The target is the bacterial ATP synthase epsilon chain.

Target sequence: MNLKIFLPSQVLMEEKVSKIVAEGAEGSFGLLPGHIDFTTALVPGLLAIFSTKGQKELLAIDEGVLVKRGPDVWISTRNAVRNTDLGRAKHLVEEQFKTLDEREKMARSATAKLEADIIRRFMELKKNV

Starting antibody Fv, numbered sequentially along each chain: VH: QVQLQESGGGLVNLGGSMTLSCVASGFTFSDYSMSWVRQTPEKTLELVAAIEEFIGYTYYPDTLKGRVTISRDNAKKTLYLQMSSLNFEDTALYYCARSKDSFLTFDYWGQGTTVTVSS VL: DIELTQSPPSLPVSLGDQVSISCRSSQSLLTFGGDNKLHWYLQKPGQSPKLVIYKASNRFSGVPDRFSGSGSGTDFTLKISRVAAEDLGLYFCSQSLQTPPTFGSGTKLEIK

Modelled complex:
Amino acid sequence: MNLKIFLPSQVLMEEKVSKIVAEGAEGSFGLLPGHIDFTTALVPGLLAIFSTKGQKELLAIDEGVLVKRGPDVWISTRNAVRNTDLGRAKHLVEEQFKTLDEREKMARSATAKLEADIIRRFMELKKNV
Amino acid sequence: QVQLQESGGGLVNLGGSMTLSCVASGFTFSDYSMSWVRQTPEKTLELVAAIEEFIGYTYYPDTLKGRVTISRDNAKKTLYLQMSSLNFEDTALYYCARSKDSFLTFDYWGQGTTVTVSS
Amino acid sequence: DIELTQSPPSLPVSLGDQVSISCRSSQSLLTFGGDNKLHWYLQKPGQSPKLVIYKASNRFSGVPDRFSGSGSGTDFTLKISRVAAEDLGLYFCSQSLQTPPTFGSGTKLEIK
């Protein structure tokens, strides 16, 4: 699988991975290369990625959208931190990502527009298949 | 055969604006990330802007943010670069470049269009 | 930003020579997935750049097998085993690990 993670100001990563474990609104889920195409919302939580050699990296990830299309996985999120341990990741999620103020609520409206555009684009590609 | 053809360069006054275009052929344009890369008179290569093929994510270097805009029209197979507040450091040969595996890896380049900023 | 240092800046050669061009990165270009995000371009006189080697060691389509790339992490080498006239020009390394992508300052391969 080819994973791309986008932040508002940068491309956080573009990596080849064998497995992804992420947190959605309905709980943790895993992605393998053969998984069917889908789109889901991500909640503030942990993201684990696995290399083809079995190496694991843990990320803290904020609210966002995940899209899988064939071998490709796109994640768009407000914020994420690479190369962290379980304790630091949980701290970031609980203390920083889950905490909101009025300015952050306005920024989430802009992120929601991006998420809607990704979903609309994905639905258009399905119609053209 | 992949082809990229830039146009819209020329002389422009200090502080002016201009729009560059790149027409693509020989591949499915909408499947590829596209970028503008410039070469200075000293032969230095620099990214100017990039646009991702699926979600349309745009990237600009910090030094160019606020005065450049990349856009694409997939129906016309055309990439655009709008530049404003041009200065002497913007004098360069501007290339249109394609990539698929990473919008930061350029497998095909156009012939370039020259922008010259004069007083 | 990731800095790429190329050496030498100029490389005078005779046709048929074996040559090497070095590129050093200010930080590792090795990804979690095991790819090195380092690429080589050749710009022949009066032409646009062309991709020669991608991901440190993979030859791009149509590139002769006398071109080879090696290295990992921070140190990378482009090797030409028998320099031909069509190999002359300006060589750039480039990284695609982080935004902005960056280019080396170039190595000019020219006849003695």

All structures and outcomes here are model predictions, not experimental results.

For the first variant, H:S102R with L:F32G, the predicted change in binding was a large decrease. (H: and L: mark the heavy and light chains; unprefixed residues are the target's.) No reliable pose emerged. H:S102 in CDR-H3 had only grazed E14, but L:F32 in CDR-L1 had lain against E15, V17, I49, F50, S51 and Q55 through E57. Glycine probably left that patch uncovered. The starting design remained the reference, meaning the best so far.

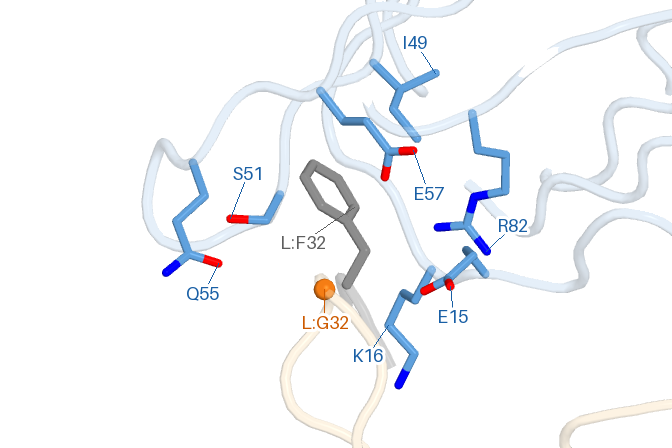
L:F32G overlaid on the earlier pose near E15, I49 and E57, with the old side chain gray, the new one orange and target residues blue. Here and below, any dashes link polar atoms that lie close in one sampled model; the text goes by what most predictions agree on, which may be fewer bonds.

Under H:F54V, L:F32L and L:T99D, the interface was predicted to become much weaker, and the model could not place the antibody. H:F54 in CDR-H2 had touched V67, W74, R121 and L125, while L:T99 in CDR-L3 had rested on V11. Shrinking two aromatics and putting a charge beside a valine could each have hurt.

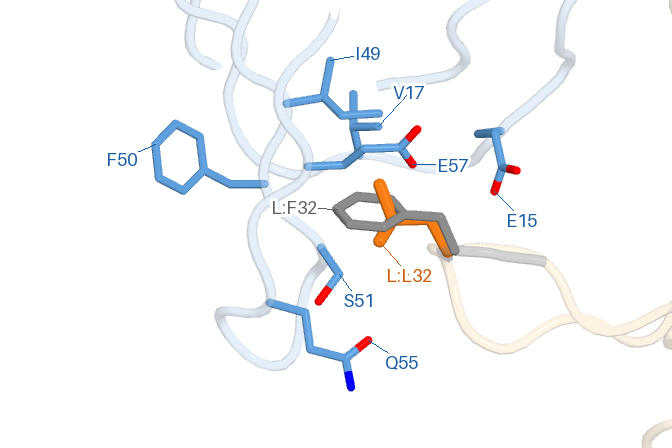
L:F32L overlaid on the earlier pose near V17, I49 and F50.

Given H:Y57R, H:F103L and L:G33S, the variant was expected to fall short of the reference. Its pose was uncertain. H:Y57 had covered F6, Q10 and V11, H:F103 had touched V11, and the L:G33 backbone had hydrogen-bonded to E15. Losing two rings from that largely nonpolar surface was a plausible cause.

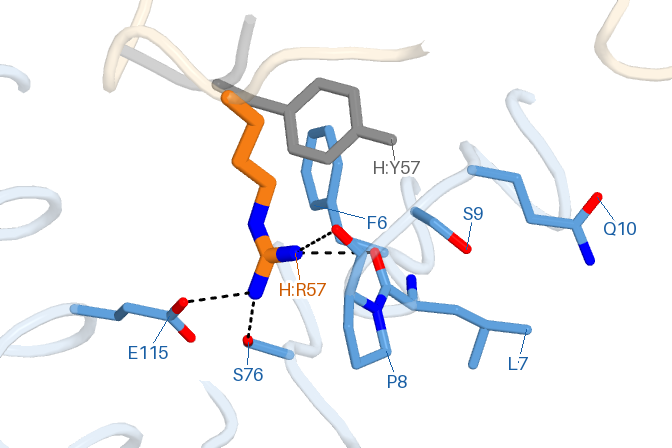
H:Y57R near F6, S9 and Q10.

With H:G56M and L:G33S, predicted binding increased, and this became the reference. L:S33 kept the backbone bond to E15, added another hydrogen bond to it and leaned on K16. A small hydroxyl suits a carboxylate neighbor, so serine seemed the likelier contributor, though it was not isolated. Neither H:G56 nor H:M56 made steady contact.

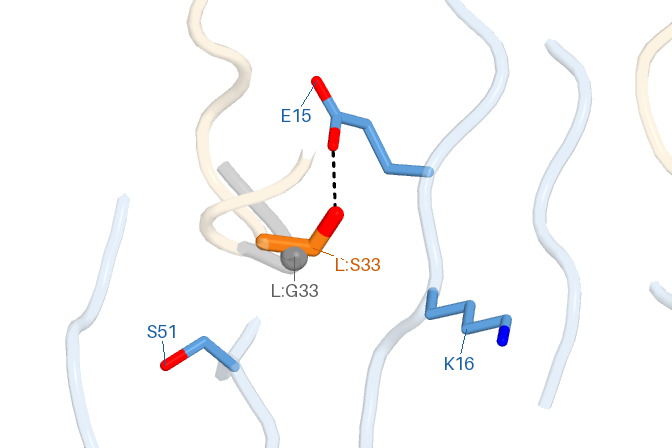
L:G33S beside E15, K16 and S51.

H:S102F with L:S33R was predicted to weaken the interface greatly, leaving no trustworthy pose. Arginine could in principle pair with E15, but it may have been too long for the serine's place and repelled by K16. Phenylalanine also added bulk where H:S102 had skimmed the acidic E14.

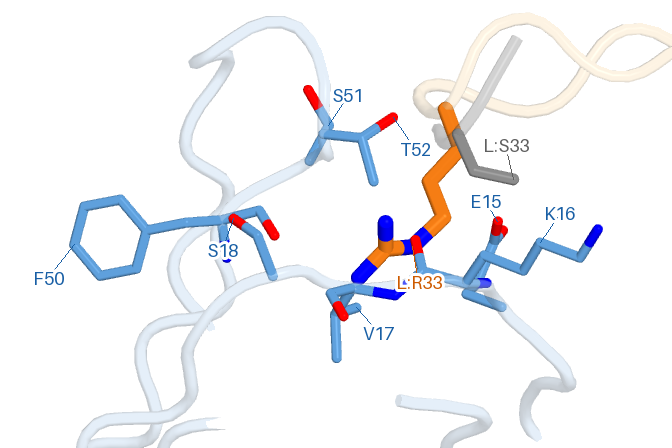
L:S33R overlaid on the earlier pose near E15, K16 and S51.

The variant with H:F54E, L:F32L and L:S33E was expected to trail the reference badly. It had no dependable binding mode. Glutamate replaced a ring that had sat against V67, R69 and W74, and another glutamate replaced the hydrogen-bond partner of E15, probably repelling it. Leucine also offered less surface to the I49 patch.

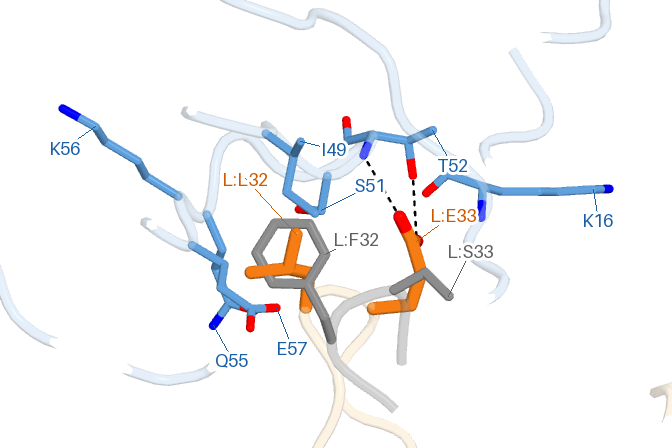
L:F32L and L:S33E near K16, I49 and E57.

For H:Y57L and H:Y59F, the computed change was a steep drop in binding, with the pose unresolved. H:Y57 had contacted F6 and hydrogen-bonded to the L7 and Q10 backbones, whereas H:Y59 had only brushed S9. Losing the ring at H:57 seemed the more likely problem.

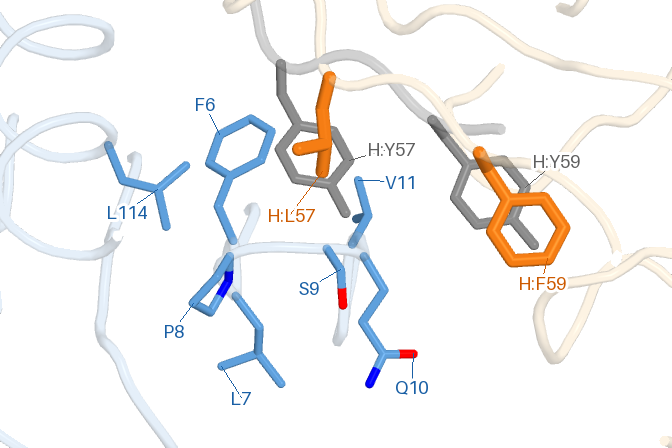
H:Y57L and H:Y59F near F6, S9 and Q10.

Under L:T31H and L:T99L, the modelled interface became far weaker, and no placement was convincing. The threonines had sat against E15 and V11, respectively. Both replacements were larger, so crowding was possible, even though leucine would ordinarily suit a valine neighbor.

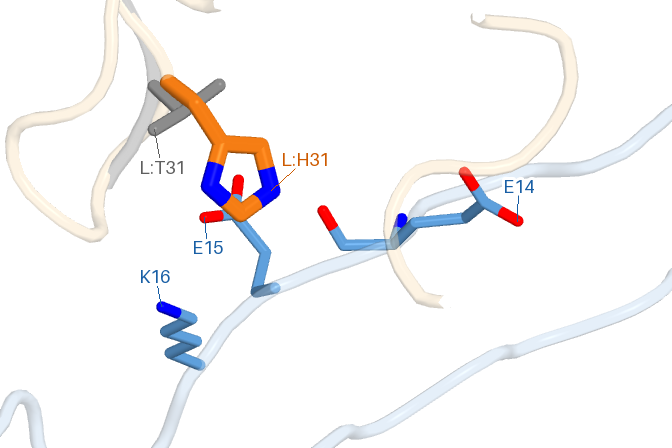
L:T31H overlaid on the earlier pose near E14, E15 and K16.

Given H:F54R and H:Y57S, the variant was expected to bind far less well than the reference. The model found no firm pose. Arginine brought positive charge toward R69, and serine was probably too small to cover F6, so both mutations plausibly undermined the CDR-H2 contact.

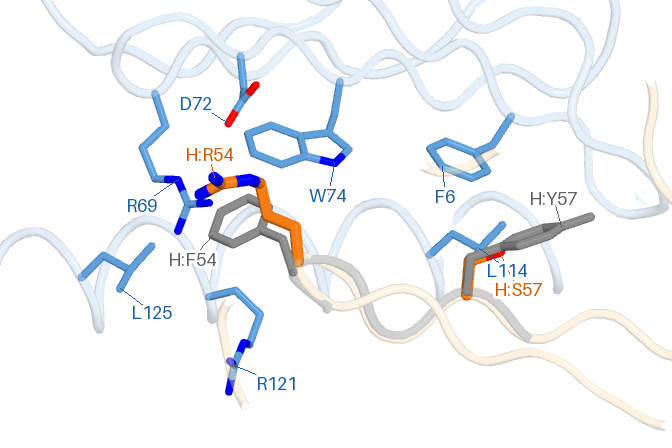
H:F54R and H:Y57S overlaid on the earlier pose near F6, R69 and W74.

H:E52I with H:F54L lowered predicted binding. H:E52 had formed a salt bridge with K4, hydrogen-bonded to W74 and touched F6; isoleucine could form neither polar bond and just grazed F6. H:L54 kept W74 but lost V67 and R69, suggesting too little reach. Elsewhere, L:F32 gained V17, while L:K37 lost its bond to the E14 backbone.

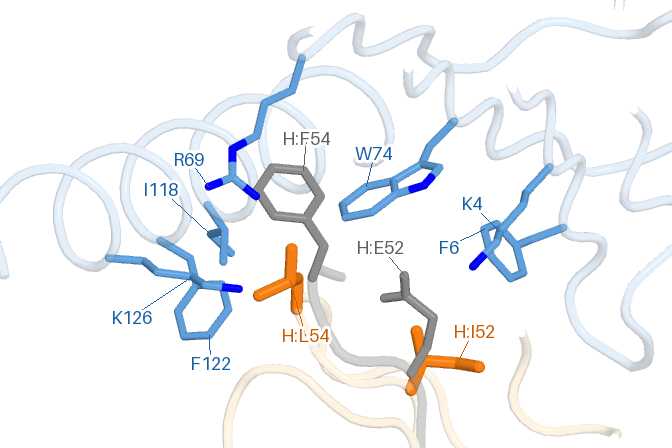
H:F54L and H:E52I near K4, F6 and W74.

With H:E52D, H:F54P and L:S33G, the interface was predicted to weaken sharply, and the pose was unreliable. Aspartate kept the charge but may not have reached K4 and W74. Proline removed the ring and could have distorted the loop, while glycine gave up the serine hydroxyl near E15.

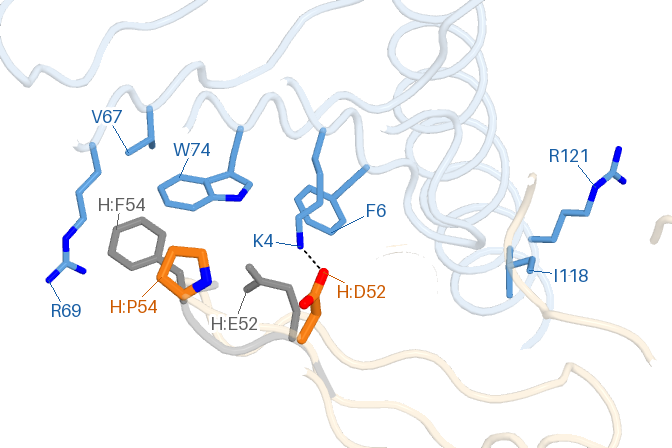
H:F54P and H:E52D near K4, V67 and W74.

The variant carrying H:I55L and L:F32M was expected to fall well below the reference. No clear pose was found. H:I55 had nestled against F6 and W74, where its branching may have mattered, and flexible methionine may have covered the I49 patch less well than a flat ring. The contacts did not explain so large a loss from such mild changes.

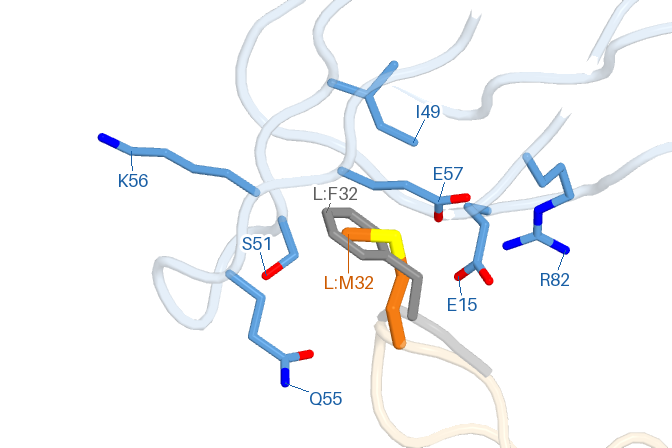
L:F32M near E15, I49 and E57.

For H:F54M, H:Y57F and L:F32W, the predicted change in binding was an increase, and all three entered the reference. H:M54 retained V67, R69 and W74, so a long, flexible nonpolar chain could apparently replace that ring. H:F57 lost the hydrogen bonds to the target backbone but spread over F6, S9, Q10 and V11. The larger L:W32 kept the existing contacts and added packing against E15 and V17, while L:S33 gained contact with E15 and a bond to the K16 backbone.

Broader packing seemingly outweighed the loss of the H:E52 and H:E53 salt bridges to K4 and the L:K37 bond to the E14 backbone, although no single mutation could be credited.

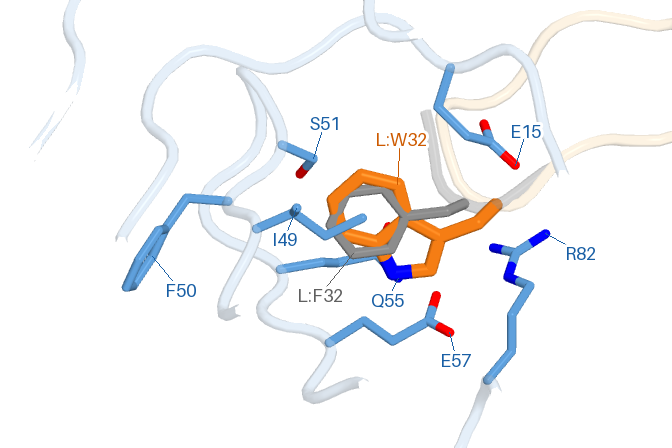
L:F32W near E15, I49, F50 and E57.

Under H:M54T and H:F57S, the interface was predicted to become much weaker, with no credible pose. Both replacements were short and polar, and probably left the V67/W74 and F6/V11 surfaces exposed.

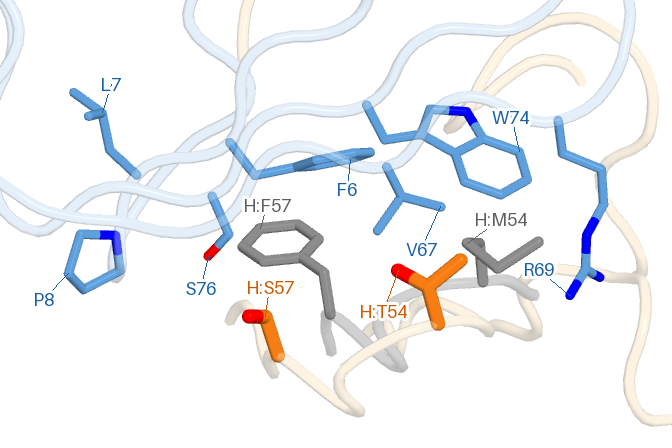
H:F57S and H:M54T near F6, V67 and W74.

Given H:Y59E, L:T31Y and L:S33G, the variant was expected to lag far behind the reference. Its placement was uncertain. L:T31 and L:S33 had both hydrogen-bonded to E15, and a bulky tyrosine and a glycine probably disrupted that arrangement. H:Y59 had scarcely met S9, so the glutamate's role was unclear.

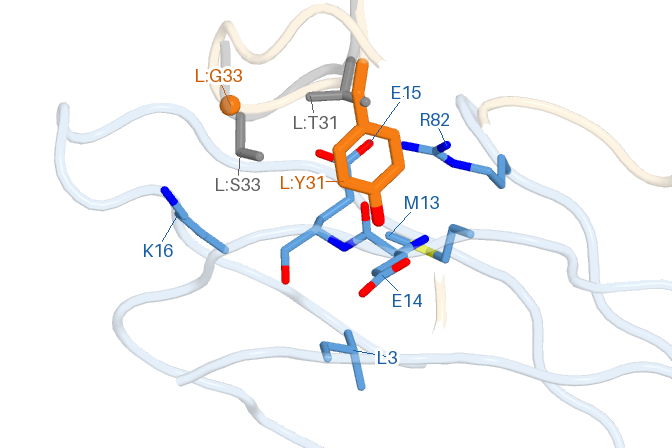
L:T31Y and L:S33G overlaid on the earlier pose near E14, E15 and K16.

L:W32F with L:K37R gave a large decrease in predicted binding. Phenylalanine touched the same residues as tryptophan, though with a smaller ring. L:K37 had been modelled in a salt bridge with E14, whereas arginine bonded to its backbone. H:M54 lost V67, H:F57 lost S9 and L:S33 lost packing on E15, while L:T99 gained a bond to the V11 backbone. These modest shifts only partly explained the drop.

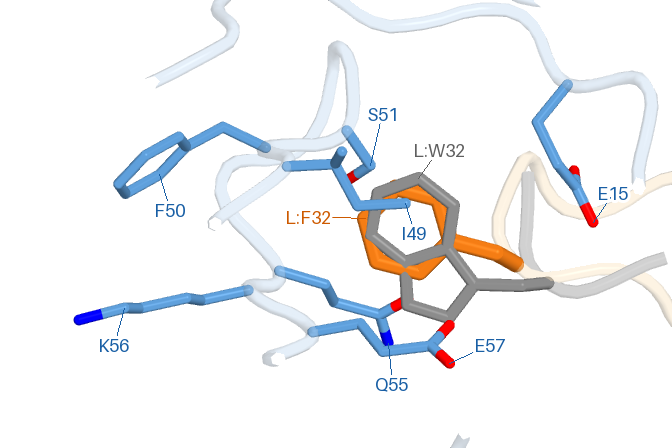
L:W32F near E15, I49, F50 and E57.

With H:E53D and H:T105I, the interface was predicted to strengthen, and both mutations were kept. H:E53 had been only loosely near K4 and W74; the shorter aspartate formed a salt bridge with R121 on the target's helix. H:105 made no steady contact before or after, though an indirect effect on CDR-H3 was possible. H:I55 gained I118 and H:F103 gained F6, while L:W32 lost V17.

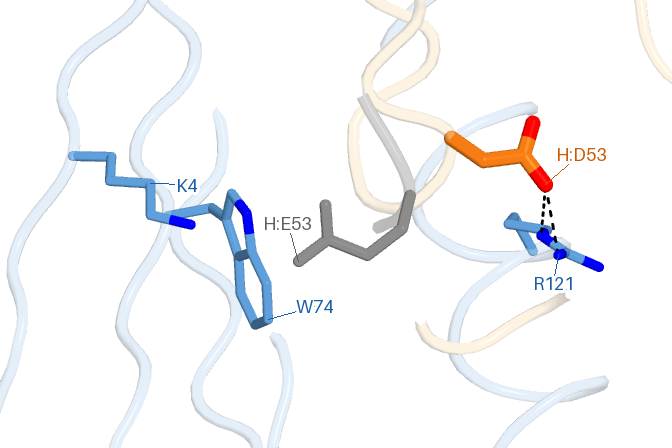
H:E53D near K4, W74 and R121.

That variant was the best overall, combining H:E53D, H:F54M, H:G56M, H:Y57F, H:T105I, L:F32W and L:G33S. It was predicted to bind far better than the starting design, with moderate confidence in its interface.

Final sequence: VH: QVQLQESGGGLVNLGGSMTLSCVASGFTFSDYSMSWVRQTPEKTLELVAAIEDMIMFTYYPDTLKGRVTISRDNAKKTLYLQMSSLNFEDTALYYCARSKDSFLIFDYWGQGTTVTVSS VL: DIELTQSPPSLPVSLGDQVSISCRSSQSLLTWSGDNKLHWYLQKPGQSPKLVIYKASNRFSGVPDRFSGSGSGTDFTLKISRVAAEDLGLYFCSQSLQTPPTFGSGTKLEIK

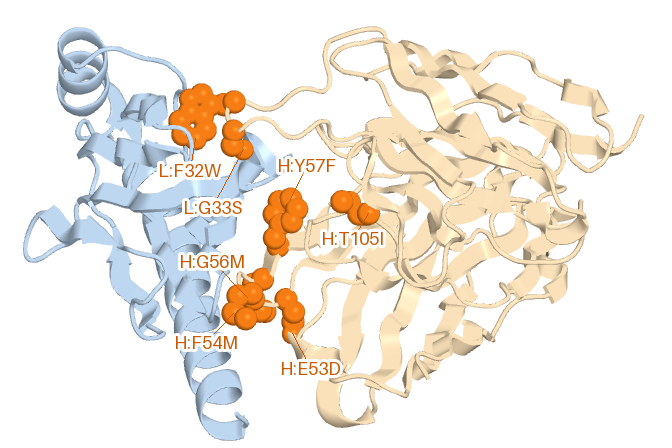
The whole final complex, with the target pale blue, the binder pale orange and side chains differing from the start as orange spheres.

For this target, the predictions favored two packed regions bordered by polar contacts, bearing in mind that mutations were always tested in combination. In CDR-L1, they favored a large aromatic at L:32, tryptophan in the best design, over I49, F50, S51 and Q55 through E57. Small hydroxyl residues at L:31 and L:33 bonded to E15, and L:K37 paired with E14.

In CDR-H2, they favored methionine or phenylalanine at H:54 against V67, R69 and W74, isoleucine at H:55 against F6, W74 and I118, and an aromatic at H:57 over F6 and V11. H:M56 also reached I118 in the final model, and H:F103 and L:T99 helped cover V11. Acids met the surrounding basic residues: H:E52 with K4, H:D53 with R121 and H:D31 with R69.

The predictions disfavored variants with nonaromatic residues at L:32 or H:57, shorter or charged residues at H:54, and bulky or charged residues beside E15 at L:31 or L:33.